Engineer: The target is prefoldin subunit alpha from Thermoprotei: MSKESREEKVAISLGELVARANQLRDYLTILSSQIDTYTSHINELQVTLNTLKNIPDEDVEGLIVLDRLNSAFIPVSISGGWLKTVIVNIGRNYYMKTDREKAVEIINKRLEALRRILNNLRNQYQNMLNEYNTIQQILASIYSQQVQKSSGTQGS

The starting nanobody, numbered sequentially like the target: QVQLVESGGGLVQAGGSLRLSCAASRSTFSILLMGWYRQAPGKQRELVADILIFGSADYADSVKGRFTIARDNAKNTAYLQMNSLKPEDTAVYYCNAFYKSTGYQDLWGQGTQVTVSS

A model of the two together, with the target as the first chain:
Amino acid sequence: MSKESREEKVAISLGELVARANQLRDYLTILSSQIDTYTSHINELQVTLNTLKNIPDEDVEGLIVLDRLNSAFIPVSISGGWLKTVIVNIGRNYYMKTDREKAVEIINKRLEALRRILNNLRNQYQNMLNEYNTIQQILASIYSQQVQKSSGTQGS
Amino acid sequence: QVQLVESGGGLVQAGGSLRLSCAASRSTFSILLMGWYRQAPGKQRELVADILIFGSADYADSVKGRFTIARDNAKNTAYLQMNSLKPEDTAVYYCNAFYKSTGYQDLWGQGTQVTVSS
């Protein structure tokens, strides 16, 4: 095997590394967006779960805000009987009226399913990021050698 | 840059309890997941527990009911309460943080030894 044939294999392998790095960058961008989406859903459901668990089962006086800018508030009372009349989204905008314990159970099951999806996405992201970083280290080493060669041949 | 500062660990008798802490420095980034992995001699590193910002936690089957993970977002600190410790829990425990800056990144702590004697 001649030295020229070996150098051609290295050059082809270099081009393939660059192409793979670009592909991985695109995949990582897509995975990042998916992770953001599922994280947002999980966080919102967790807040709902925490609220359901922590609202007292007695009469509560409060204020309800009429918009997202806190422009006006209406006083409200929440009866302690709310524990039997929780309305929960069970998927595809179907709603169920139920008690607090069943609502908590439904939300927990949704959280478990979303956590499995998020864990899979994170694992994919970690694997692709590790490969991407490995390729970038190789490319950086090659570029350093090429810059050093060019400087050495230009010397004098 | 985010750094993890681990504390806790040590030698404890079977049936005892231990509490690990992991604080993330430089709180300007939102940390998605904080948690612990462990690695026993001759074994692969495995997830022990992790927790999302609003308290959604996941646990390895081997520690469910004995370990509890909690998170203090004001301090960017996670805590692993380990109760009913068994000799099988002996391992180096590594804190992990998964966070977003320009993309998602993993940070790992230096590891802390937990040894459970019979």

Analyst: All structures and binding effects here come from computation, not measurement.

Engineer: The first design makes I53L and S56N in the binder's CDR2. I53 grazes target N43, while S56 hydrogen-bonds to target Q46 and R115. Is predicted binding better or worse than at the start?

Analyst: Better, so this becomes the reference, the design that further changes build on. L53 still only grazes N43. N56 keeps both hydrogen-bond partners and adds packing against target I42. Its longer side chain may help, though the two changes aren't separated.

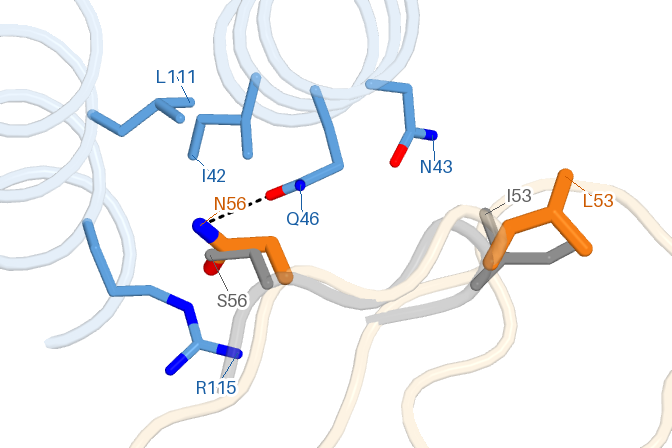
S56N and I53L beside target I42, N43, Q46, L111 and R115, with old side chains gray, new ones orange and target residues blue. In every panel, a dashed line is a polar contact in that particular model; the description keeps to bonds found in a majority of the models.

Engineer: Next come A57I in CDR2 and Y104T in CDR3. A57 brushes target R115. Y104 lies against target S32, I35, D36 and Y125, hydrogen-bonding to D36 and, through the backbone, Y125. Claim: predicted binding stays about equal. True or false?

Analyst: False, it is predicted to be far worse, and both changes are dropped. No reliable pose emerges. Threonine probably cannot cover the surface the ring did, but A57I may contribute too.

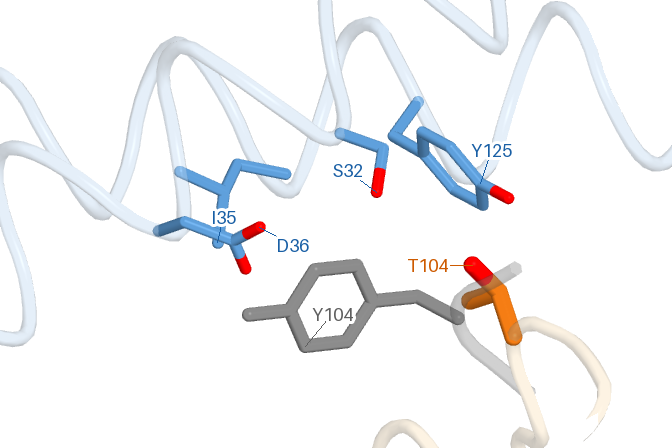
Y104T laid onto the reference pose, with target S32, I35, D36 and Y125.

Engineer: I31V changes a CDR1 residue with no steady target contact, and Y104A removes that same ring. Is this a predicted gain in affinity?

Analyst: No, modelled affinity falls, and the reference stays. V31 makes no steady contact either, and A104 only skims target I35 and D36. The binder shifts, gaining hydrogen bonds elsewhere while its F54 loses target N43, V47 and N50. The ring plausibly holds the pose in place.

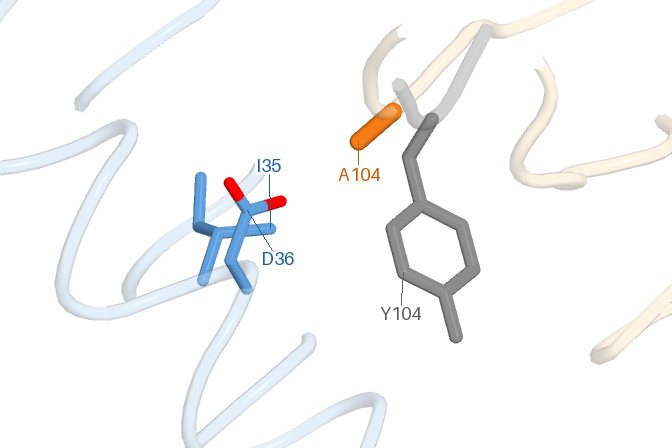
Y104A near target I35 and D36, with the old binder laid onto the new pose.

Engineer: Take D58Q with F98Y. In CDR2, D58 forms a salt bridge with target R115 and a hydrogen bond with N119. In CDR3, F98 rests against target I35 and R122. Better or worse in the predictions?

Analyst: Far worse, so neither is kept. With no trustworthy pose, the cause is uncertain. Glutamine removes a charge beside an arginine, and tyrosine adds a hydroxyl that may not fit.

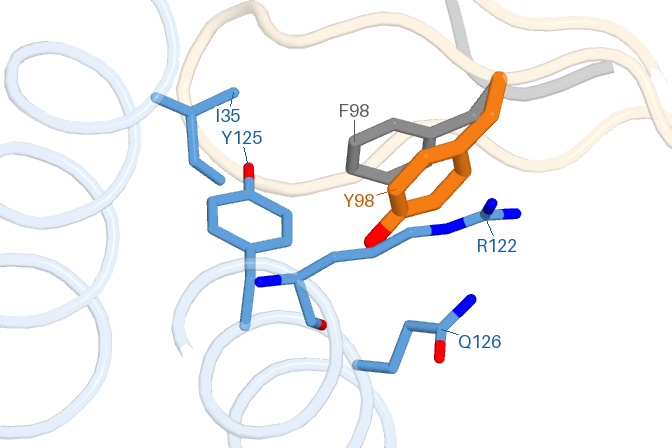
F98Y laid onto the reference pose, with target I35, R122, Y125 and Q126.

Engineer: D58Y replaces that same aspartate, and G103R a CDR3 glycine that just reaches target Y125. Is it true that predicted binding stays about equal?

Analyst: True, and the reference is unchanged. Y58 only brushes target R115, and R103 lightly touches target L28, Y125, L129 and Y132. Binder N56 picks up target L111, while binder Y104 loses its backbone bond to Y125. The salt bridge at 58 looks dispensable, unless the gains mask its loss.

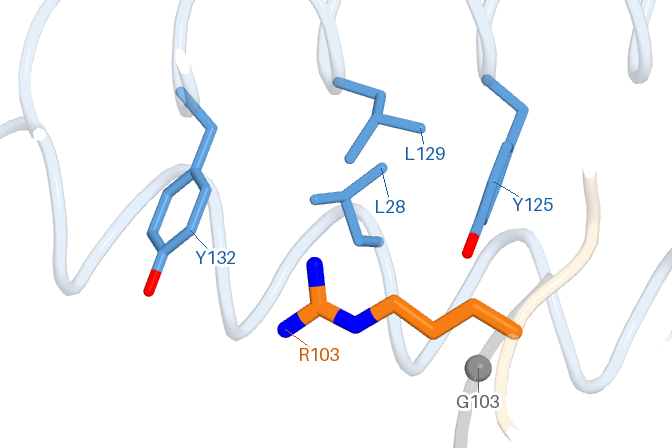
G103R with target L28, Y125, L129 and Y132.

Engineer: D50Q comes alone. D50, in CDR2, forms salt bridges with target R115 and R122. Does predicted affinity rise?

Analyst: No, it drops sharply, and D50 stays. The model finds no convincing pose. Glutamine can hydrogen-bond but cannot offset the arginines' positive charge, so this spot likely needs an acid.

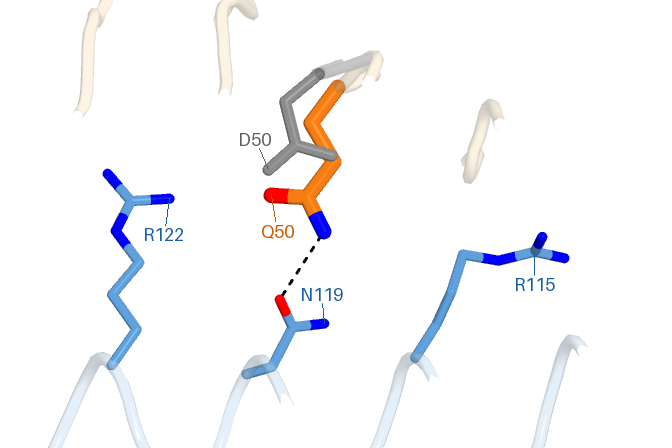
D50Q with target R115, N119 and R122.

Engineer: What about F54Q in CDR2? F54 sits against target N43, Q46 and V47, with a backbone hydrogen bond to N50. Is computed binding better or worse?

Analyst: Better, and this is the new reference. Q54 lies against the same three residues, and the backbone bond now goes to target N43. A flexible amide probably suits this largely polar patch better than a hydrophobic ring.

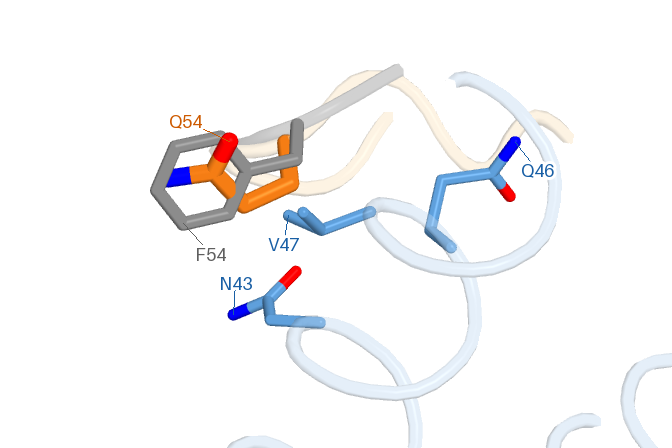
F54Q with target N43, Q46 and V47.

Engineer: Q54L replaces that glutamine, and N56S restores serine where asparagine touches target I42 and bonds to Q46 and R115. Claim: the predictions put this level with the reference.

Analyst: False, predicted binding is worse, so Q54 and N56 remain. L54 loses target V47 and the bond to N43. S56 still bonds to Q46 and R115 but loses the packing against I42 and Q46. Either loss could matter.

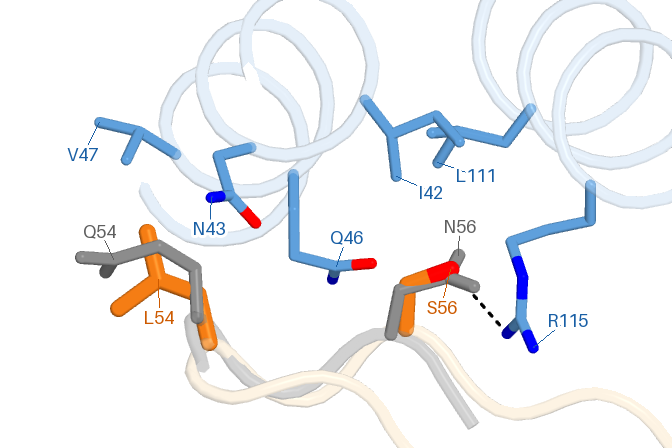
Q54L and N56S with target I42, N43, Q46, V47, L111 and R115.

Engineer: Now L52M and L53N in CDR2. L52 contacts target I42 and L118, while L53 grazes target N43. Is that an affinity gain in the model?

Analyst: Yes, predicted affinity improves, and the reference takes both. M52 keeps I42 and L118 and also reaches target T39 and R115, while N53 still only grazes N43. Methionine's longer, flexible chain may fill the space better, though neither change appears alone.

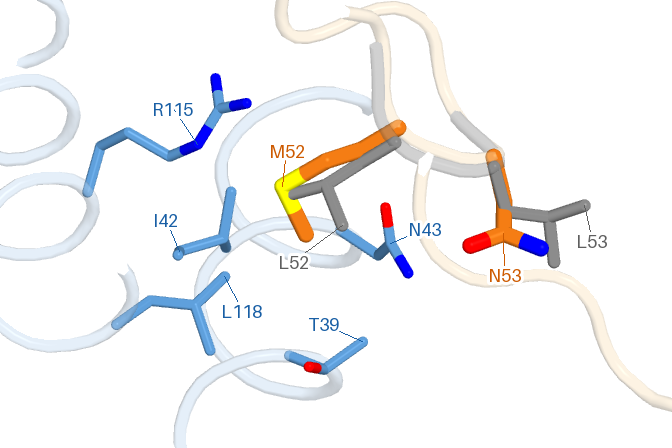
L52M and L53N with target T39, I42, N43, R115 and L118.

Engineer: Q54T shortens the residue lying along target N43, Q46 and V47. Is the result expected to bind better or worse?

Analyst: Worse, so Q54 stays. T54 touches and hydrogen-bonds to N43 but loses Q46 and V47, although binder N56 gains packing against target R115. Polarity alone seems insufficient at 54 without reach.

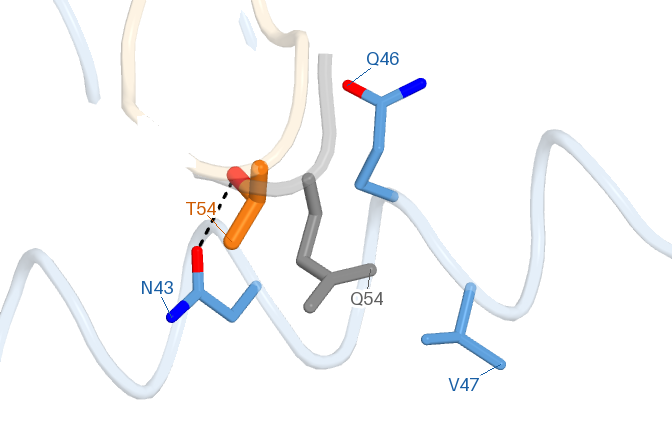
Q54T with target N43, Q46 and V47.

Engineer: Q54E puts a charge on that same patch. Y104F removes the hydroxyl from the tyrosine that covers target S32, I35 and Y125 and bonds to D36. About equal in predicted binding: true or false?

Analyst: True, and neither is adopted. E54 keeps glutamine's contacts and adds a backbone bond to target N50. F104 loses the D36 bond but keeps the packing and the backbone bond to Y125. The ring appears to matter more than the hydroxyl, though the changes could offset each other.

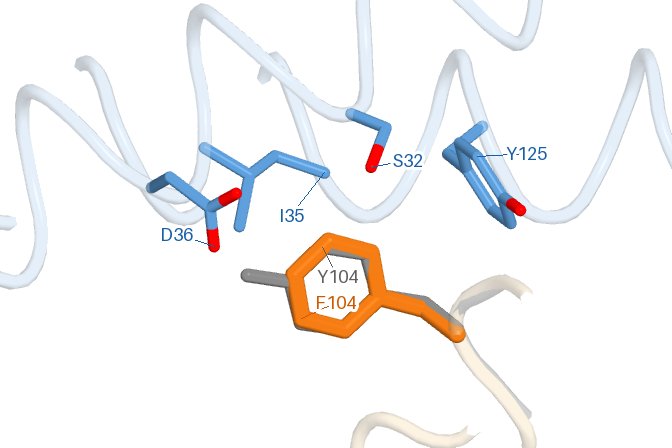
Y104F with target S32, I35, D36 and Y125.

Engineer: G103D and Y104R replace the glycine brushing target Y125 and the tyrosine next to it. Does the pair raise computed affinity?

Analyst: No, predicted affinity falls steeply, and both are discarded. D103 gains a backbone bond to Y125. R104 bonds to target S32 and touches Y125, but loses I35 and D36. Arginine seems a poor substitute for the ring, though G103D may share the blame.

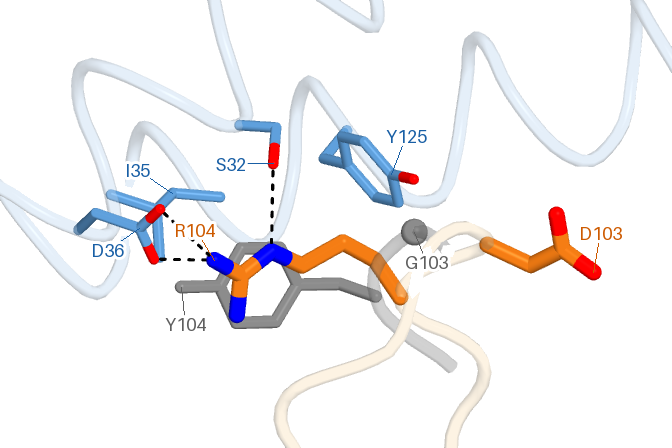
Y104R and G103D with target S32, I35, D36 and Y125.

Engineer: N96Y enlarges a CDR3 residue that hydrogen-bonds to target R122. Better or worse, by prediction?

Analyst: Neither, predicted binding is about equal, and N96 stays. Y96 also bonds to R122, while binder D106 loses its salt bridge to that arginine. The position seems to tolerate a larger hydrogen-bonding side chain.

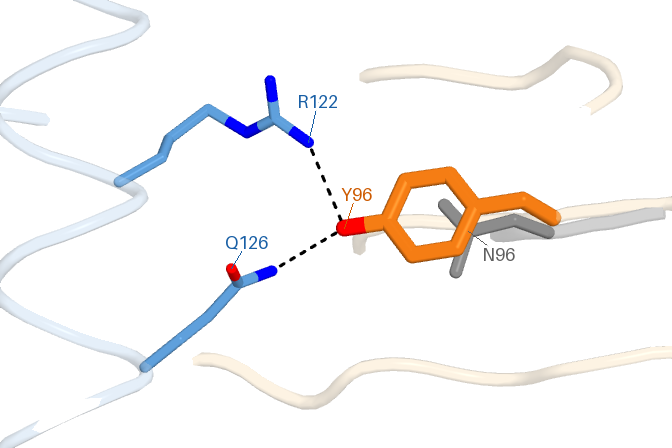
N96Y with target R122 and Q126.

Engineer: Consider D58P with F98L. D58 now only skims target R115 and N119, and F98 contacts target I35 and R122. Claim: modelled binding matches the reference.

Analyst: False, it is predicted to be much worse, and neither is kept. P58 rests against R115, and L98 keeps R122 but loses I35. Binder L33 also loses R122, and binder D106 its bond to target Q126. Leucine may be too small, or proline may distort the backbone.

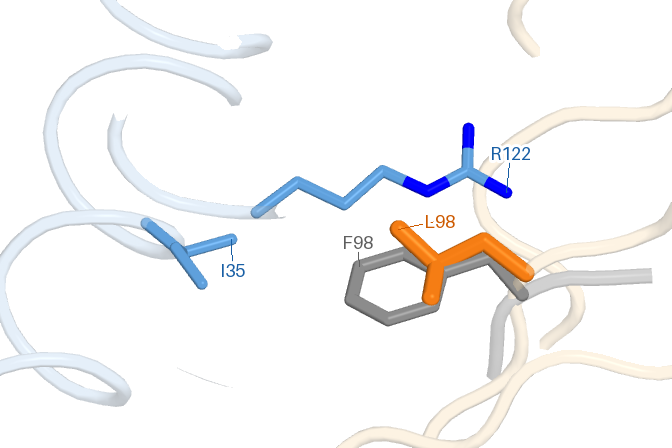
F98L with target I35 and R122.

Engineer: And Y104R alone, replacing the tyrosine against target S32, I35, D36 and Y125? Is that a predicted gain?

Analyst: No, it is a large predicted loss, and Y104 stays. R104 makes no steady target contact, binder L32 loses target T39, and binder Q54 loses target Q46. Arginine is harmful here even without G103D, presumably because the acidic D36 nearby cannot make up for the ring's lost packing.

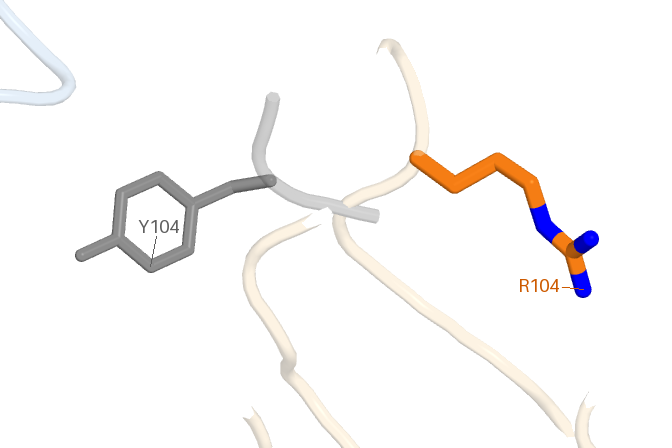
Y104R with the old binder laid onto the new pose and no target residue close enough to draw.

Engineer: Which design comes out best overall?

Analyst: The one carrying L52M, I53N, F54Q and S56N relative to the start. It is predicted to bind far better than the starting nanobody, with moderate confidence in its interface: QVQLVESGGGLVQAGGSLRLSCAASRSTFSILLMGWYRQAPGKQRELVADIMNQGNADYADSVKGRFTIARDNAKNTAYLQMNSLKPEDTAVYYCNAFYKSTGYQDLWGQGTQVTVSS

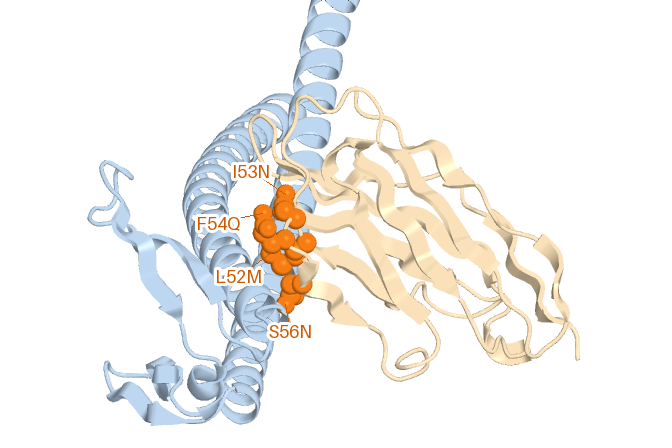
The whole final complex, target pale blue and binder pale orange, with side chains changed from the start as orange spheres.

Engineer: So what does this target want from a binder?

Analyst: The predictions favor an acid at binder position 50, facing the target's arginines, and an aromatic ring at 104, against target S32, I35 and Y125. At 54 they favor a long polar side chain spanning target N43, Q46 and V47. M52 against target I42 and L118, and N56 bonding to target Q46 and R115, also look favorable, as does keeping F98, but the evidence for these comes from paired changes.

Binder L32, L33, K100 and D106 complete the interface, with the last two forming salt bridges to target D36 and R122, though none is varied. The predictions argue against neutralizing D50, shortening Q54, or putting a small residue or arginine at 104.